The target is a beta-ketoacyl synthase N-terminal domain-containing protein from Streptomycetaceae.

Target sequence: MTPHLPTPDAPPDRATVAEPYLLAHGRWTADGDGPPPAVAGFTGSPFNPSIALAAERCLRQHLRGPLADDGPVVAVVLVSVTGDLDTDRVVAEALDTGRRVPPLLFFQSNPNAVLGHIAARWKLRGPVISLGAGHGAPSATAAALLDDGEAELVLLLTAEPGVSTASLYTHAHPENGTAFS

Starting nanobody, numbered sequentially along the chain: QVQLVESGGGLVQAGDSLRLACAASGITVFTYSMGWFRQAPGKEREYIARIYGGTSSAYYADSVKGRYTISRDNAKNTAYLQMNSLKPEDTANYYCAADKYYGSGRRPSDYDYWGQGTQVTVSS

The predicted pose of the binder on its target:
């Protein structure tokens, strides 16, 4: 429940929140696409490569290549409730049996690793954030980053078993505000 | 079919201000990066200003920095160039352009759509 400061004339107490504007969307599905292309440093699971493919499909709609140094600041946010279950299982089994965990598997179980790959590939200069679960819609996270001035665009990634998505957001449509964007 | 139509040009005196408008159809100025270029007789088309799609971030050529302001009005689907402290060397045909992409947008070849131009003449 978002806190609401009452006003004398406010009939419903839940104000309409301006949604950030969706510029582009990209998607990978296990059923529709099959295995995603390999990404160096990410093996044994489609989790991280599928996120990278969704990001590629999204960003190519508005980026021809890496951003210039004076381009917009783009934050990268991953929301995944389940995480990389296949890699997590391999790591857990190795720990339970006393076997050494290969360092690369430990690296790729960190969700920030693929986000760093995407940010480097496209020269995205904003914050890089990974979230397990959140309150409200994933677009509310994008809105918050845009509103606090940490980013001019937000690449919002979601990843769950068999589905990875990417959405590129900018500020809410100006007709709901008072200033040009 | 995309169309950009510039207006607001004319004859002014040095020191005056002028506001150019670029009315768009077939695209939205909210999501497109909009740019202004100018071309004086016998010269190449010169980059002036750019505002990135979906943002308020604007960038200017050094020759106009501090004197010109690029903006957009999303309700009218129109981009603007406010030109202050005009000088005779600002005399040119001014062109509006639109670019779907988030590249730097300094070159005419970076833009997909162009207007026909509006003439600005600054007398001394």
């Amino acid at each position: 429940m978002t806190p609401h400061l009452p006003t004398p004339d406010a009939p419903p107490d839940r104000a309409t929140v301006a949604e950030p504007y969706l510029l582009a969307h990209g998607r990978w599905t296990a059923d529709g696409d099959g295995p995603p292309p390999a990404v160096a440093g990410f093996t044994g699971s489609p989790f991280n490569p599928s996120i990278a493919l969704a990001a590629e499909r999204c960003l190519r709609q508005h980026l021809r290549g890496p951003l210039a140094d004076d381009g917009p600041v783009v934050a990268v946010v991953l929301v995944s409730v389940t995480g990389d279950l296949d890699t997590d299982r391999v790591v857990a089994e190795a720990l339970d049996t006393g076997r050494r965990v290969p360092p690369l598997l430990f690296f790729q179980s960190n969700p920030n690793a693929v986000l760093g790959h995407i940010a480097a590939r496209w020269k995205l200069r904003g914050p890089v954030i990974s979230l397990g679960a959140g309150h409200g819609a994933p677009s509310a996270t994008a809105a918050a980053l845009l509103d606090d001035g940490e980013a001019e665009l937000v690449l919002l990634l979601t990843a769950e078993p068999g589905v990875s998505t990417a959405s590129l957001y900018t500020h809410a449509h100006p007709e709901n505000g008072t200033a040009f964007s | 079919q995309v169309q950009l139509v510039e207006s607001g040009g004319g004859l002014v005196q040095a020191g005056d201000s002028l506001r150019l408008a670029c009315a768009a159809s077939g695209i939205t100025v909210f999501t497109y990066s909009m740019g202004w270029f100018r071309q004086a007789p016998g010269k190449e088309r010169e980059y002036i200003a750019r505002i990135y799609g979906g943002t308020s971030s604007a960038y200017y050529a050094d020759s106009v920095k501090g004197r010109y302001t690029i903006s957009r009005d999303n309700a009218k689907n129109t981009a603007y160039l406010q030109m202050n402290s005009l000088k005779p060397e600002d005399t040119a045909n001014y062109y509006c352009a639109a670019d779907k992409y988030y590249g730097s947008g300094r070159r005419p070849s970076d833009y997909d759509y162009w207007g026909q131009g509006t003439q600005v003449t600054v007398s001394s």

All structures and changes in binding described here come from computation, not experiment.

The first variant is F30G in CDR1, where the phenylalanine rests against target Y21, H173 and P174. It is predicted to weaken binding greatly. Glycine keeps no stable contact, so the phenylalanine probably anchors the loop by covering those rings. The starting design remains the template.

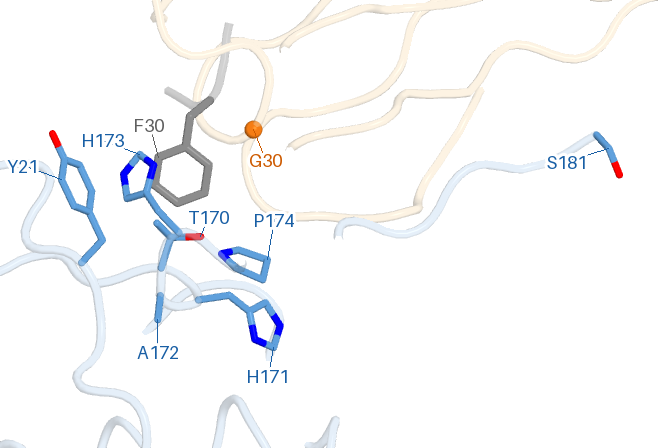
F30G near target Y21, H173 and P174, with the old side chain in gray, the new residue in orange and the target in blue. In every panel, a dashed line is a polar contact in that particular model; the description keeps to bonds found in a majority of the models.

Next door, T31F replaces a threonine that sits against target Y21 and L23. This is expected to hurt badly. The model cannot place the nanobody reliably, perhaps because a phenyl ring is too large for the space.

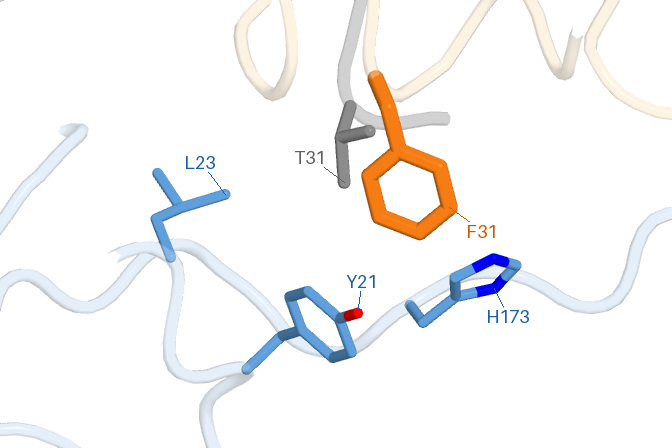
T31F with target Y21, L23 and H173.

Y101L changes a CDR3 tyrosine lying along target H62, L63 and R64. The variant is inferior by the score. Leucine still touches H62 and R64 but misses L63. Binder K100 loses its backbone hydrogen bond to H62, and the salt bridge to R64 passes from binder D112 to D99. A broad ring may hold this loop in position better.

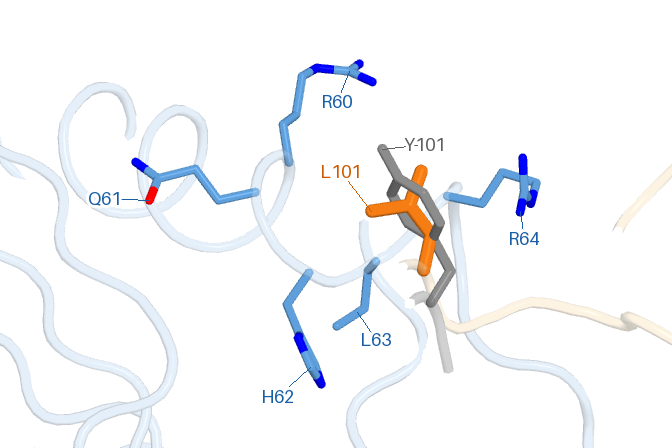
Y101L beside target R60 through R64.

T31N revisits the threonine on target Y21 and L23, together with S56Q at a CDR2 serine that grazes target S181. The pair is expected to reduce affinity. N31 hydrogen-bonds to Y21 but leaves L23, Q56 only brushes target E152, and binder Y59 loses its hydrogen bond to target D70. Lost nonpolar contact could be responsible, though the two mutations cannot be separated.

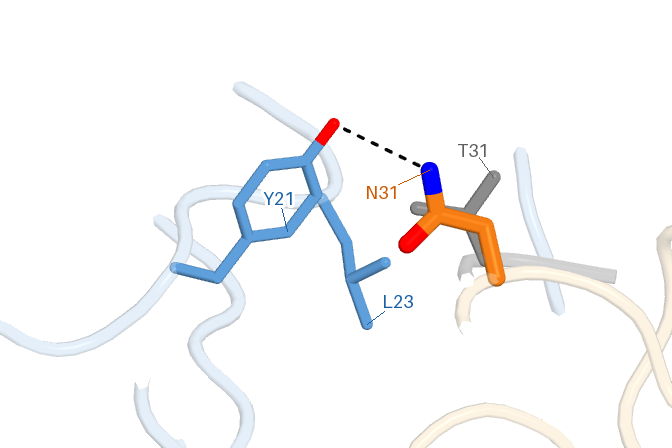
T31N with target Y21 and L23.

Y52L and G54E both alter CDR2, where the tyrosine covers target G71 and P72 and the glycine backbone hydrogen-bonds to target T170. Binding is predicted to weaken sharply. No dependable pose emerges, so either the missing ring or the added glutamate could be at fault.

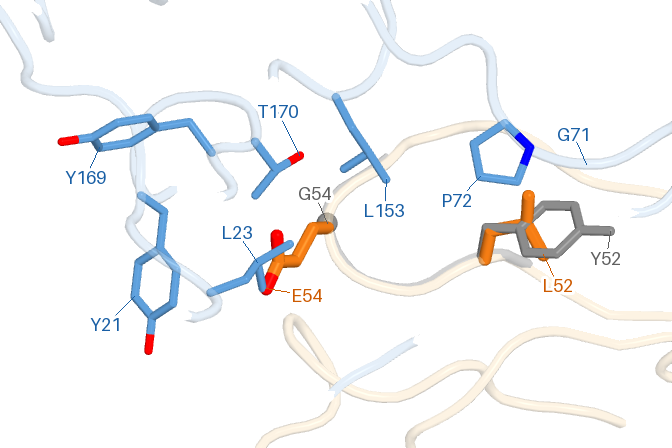
Y52L and G54E laid onto the template's pose, near target G71, P72 and T170.

T31D puts a negative charge in place of the threonine touching target Y21 and L23. By the score, it is far inferior. Aspartate hydrogen-bonds to Y21 but no longer nestles against either residue. Position 31 seems to need threonine's compact, partly nonpolar shape more than a new polar bond.

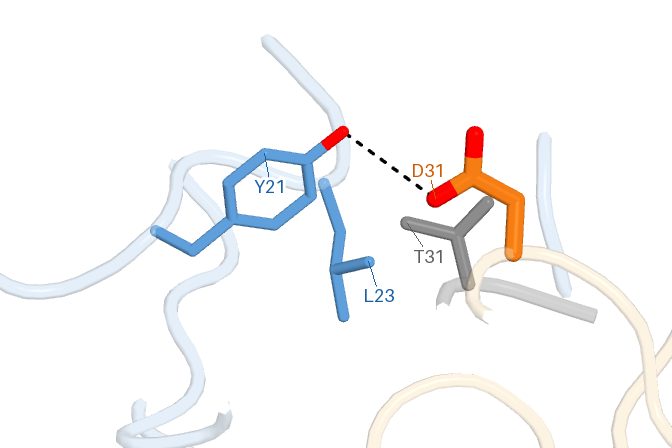
T31D next to target Y21 and L23.

Y52F removes the hydroxyl from the ring on target G71 and P72, while Y101V shrinks the residue along target H62, L63 and R64. Together they are expected to hurt. Both new residues keep those partners, and V101 adds a backbone hydrogen bond to R64. However, binder T31 leaves target Y21 and L23, and binder K100 loses its bond to H62. The nanobody may have shifted, with neither mutation identifiable as the cause.

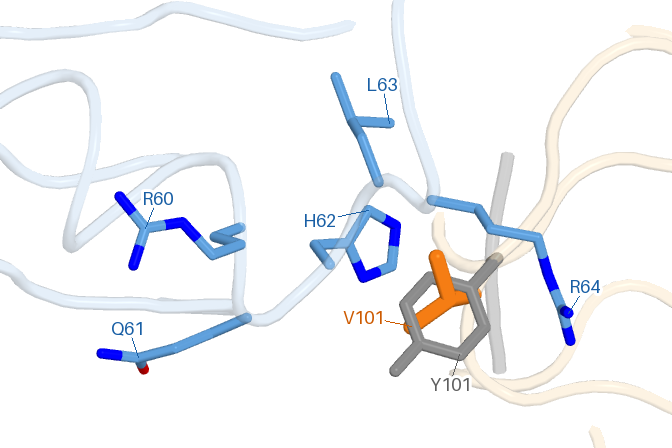
Y101V beside target H62, L63 and R64.

Y101Q swaps the same tyrosine on target H62, L63 and R64 for an amide, and comes with D110Q at a CDR3 aspartate that just reaches R64. This combination is expected to reduce affinity substantially. Q101 hydrogen-bonds to the backbone of target R60 but gives up L63, while Q110 stays marginal. The bond may be poor compensation for the ring, although removing a negative charge near R64 could also matter.

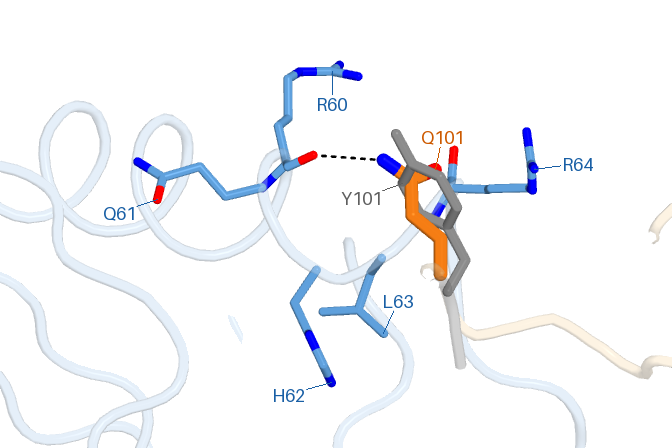
Y101Q with target R60, H62 and R64.

G54Y adds a large side chain to the glycine whose backbone bonds to target T170. It is predicted to weaken binding severely, and the model finds no convincing arrangement. The loop probably needs glycine's small size or backbone freedom to approach this target strand.

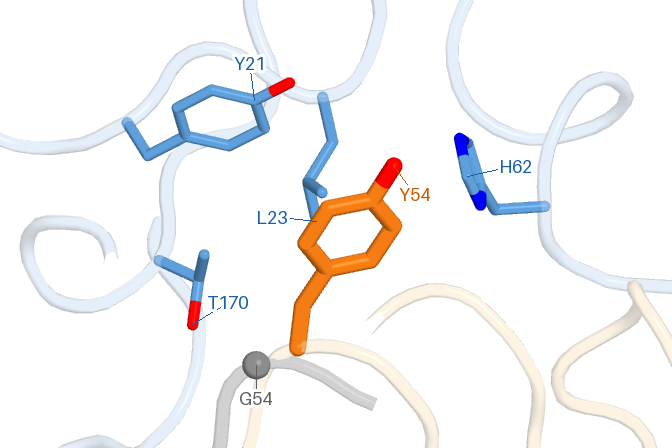
G54Y near target Y21, L23, H62 and T170.

Y101E replaces the ring along target H62, L63 and R64 with a carboxylate. The variant is greatly inferior by the score, and its placement is uncertain. Even with an arginine nearby, charge apparently cannot substitute for aromatic surface, which fits the other substitutions at 101.

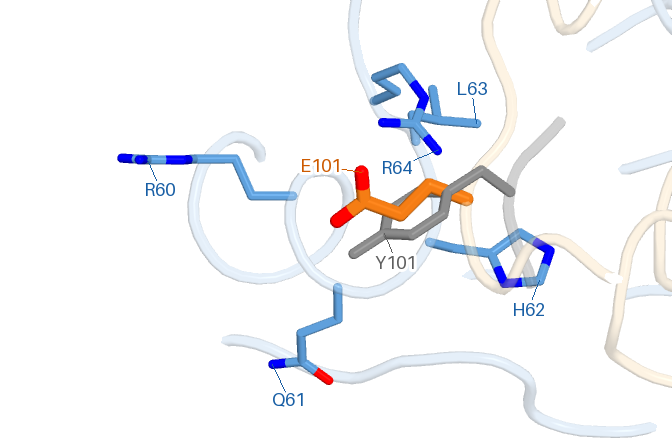
Y101E alongside target R60 through R64.

G54R changes the glycine bonded to target T170, and S104G trims a CDR3 serine that skims target A68 and D70. The pair is expected to hurt a great deal. Again there is no reliable pose. Crowding at 54 would fit every replacement tried there, but S104G may contribute.

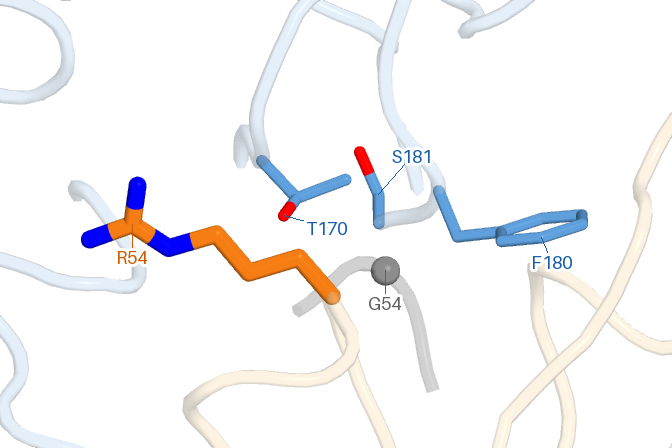
G54R laid onto the template's pose, near target T170, F180 and S181.

G103K and G105L replace CDR3 glycines that have no lasting contact with the target. This variant is expected to enhance affinity and becomes the template. K103 only grazes target A68, and L105 makes no stable contact. Elsewhere, binder R50 gains a salt bridge to target D70, while binder D112 loses its bridge to R64. Replacing glycines may stiffen the loop, though neither mutation is tested alone.

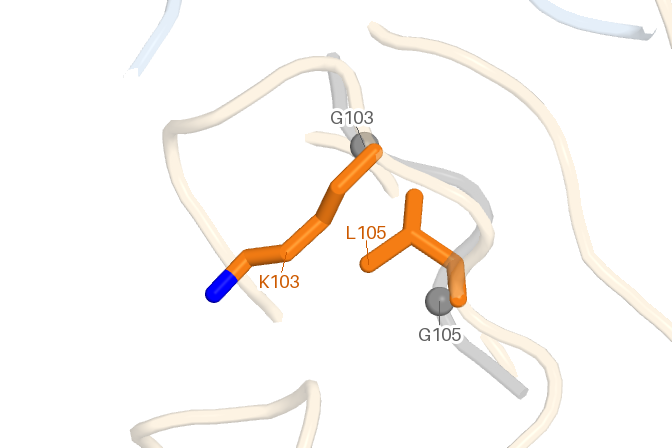
G103K and G105L, with no target residue close enough to draw.

On that template, Y59N changes a CDR2 tyrosine hydrogen-bonded to the backbone of target D70, and R107S changes a CDR3 arginine with no regular target partner. The result is superior by the score, so both mutations carry forward. N59 makes only slight contact with D70, S107 stays clear of the target, and binder F30 picks up target A172. These contacts do not readily explain the gain.

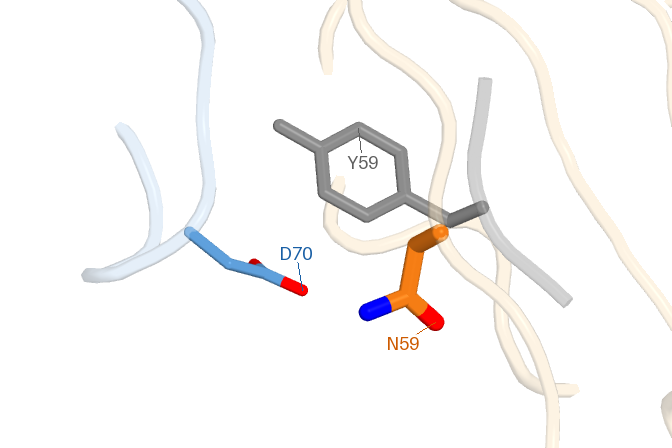
Y59N beside target D70.

Y32L alters a CDR1 tyrosine that has no consistent contact with the target. Binding is predicted to become much weaker. Leucine has no such contact either, but binder K100 stops resting against target H62. The tyrosine may support CDR3 from within the nanobody.

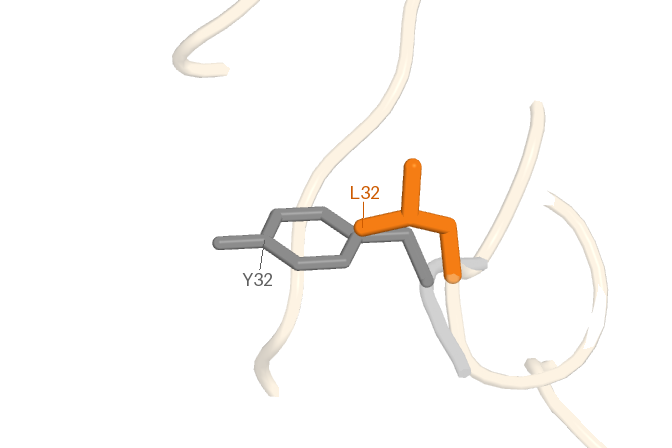
Y32L, with no target residue near enough to show.

T55S shortens a CDR2 threonine against target E152. It comes with Y102L in CDR3, where the tyrosine touches target H62, P72 and L153 and forms a backbone-to-backbone hydrogen bond with H62. The pair is expected to reduce affinity markedly. S55 hydrogen-bonds to E152, and L102 keeps the backbone bond and gains target L63 and L67. But it loses L153, and binder K100 no longer lies against H62. Leucine may fill this hydrophobic patch less well, though T55S could share the blame.

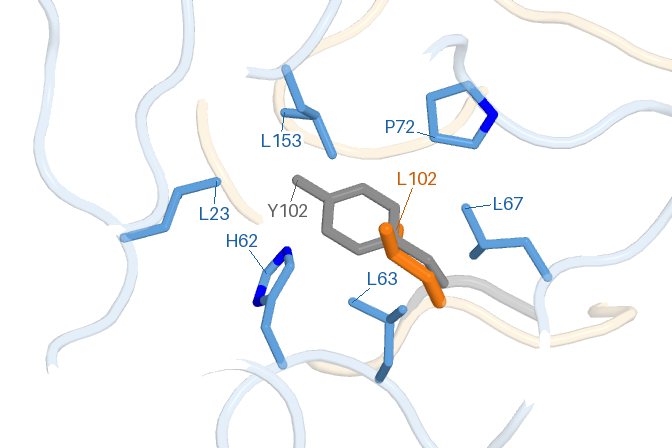
Y102L among target H62, L63, L67, P72 and L153.

K103S replaces the lysine introduced earlier, which in the template only brushes target R64. This is expected to help, and the mutation is kept. Serine makes no persistent contact, so the benefit may come from removing a positive charge near the arginine.

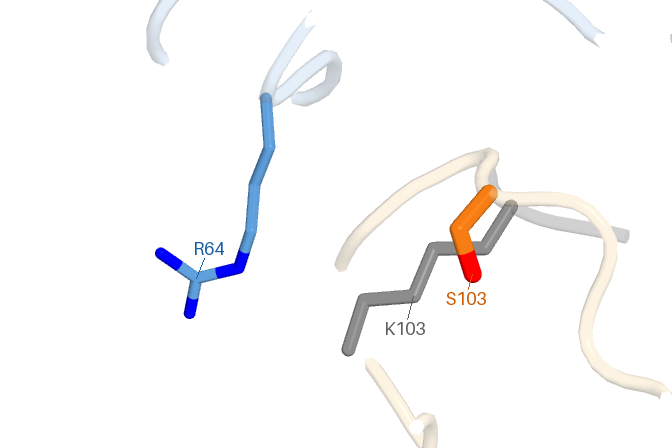
K103S near target R64.

The best design overall carries Y59N, G103S, G105L and R107S. It is far superior to the start by the score, and its interface is modelled with confidence.

Final sequence: QVQLVESGGGLVQAGDSLRLACAASGITVFTYSMGWFRQAPGKEREYIARIYGGTSSANYADSVKGRYTISRDNAKNTAYLQMNSLKPEDTANYYCAADKYYSSLRSPSDYDYWGQGTQVTVSS

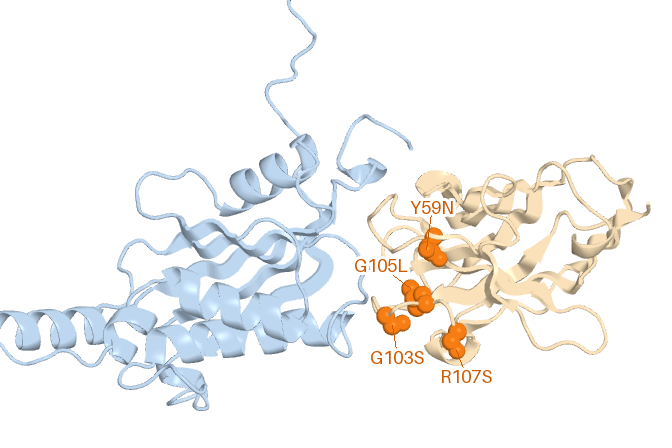
The final complex, with the target in pale blue, the nanobody in pale orange and the changed side chains as orange spheres.

For this target, the predictions favor aromatic rings at the main contacts: binder F30 on target Y21, H173 and P174, Y101 along target Q61 through R64, and probably Y102 against target H62, L63, P72 and L153. Binder Y52 covers target G71 and P72, though its role is never isolated. The tight spots favor small residues, with T31 against target Y21 and L23 and G54 at target T170. Binder Y32 also appears worth keeping, despite its lack of steady target contact.

The favored polar contacts include backbone hydrogen bonds from binder K100 and Y102 to target H62, and a hydrogen bond from binder S57 to target E152. Target D70 takes salt bridges from binder R50 and R106 and, in the final model, a hydrogen bond from N59.

The predictions argue against bulk at 31 or 54, negative charge at 31 or 101, and trading nonpolar contact for a hydrogen bond. They favor leaving the main contacts intact and tuning the edges, around 59 and the CDR3 positions 103, 105 and 107, with serine preferred over lysine at 103.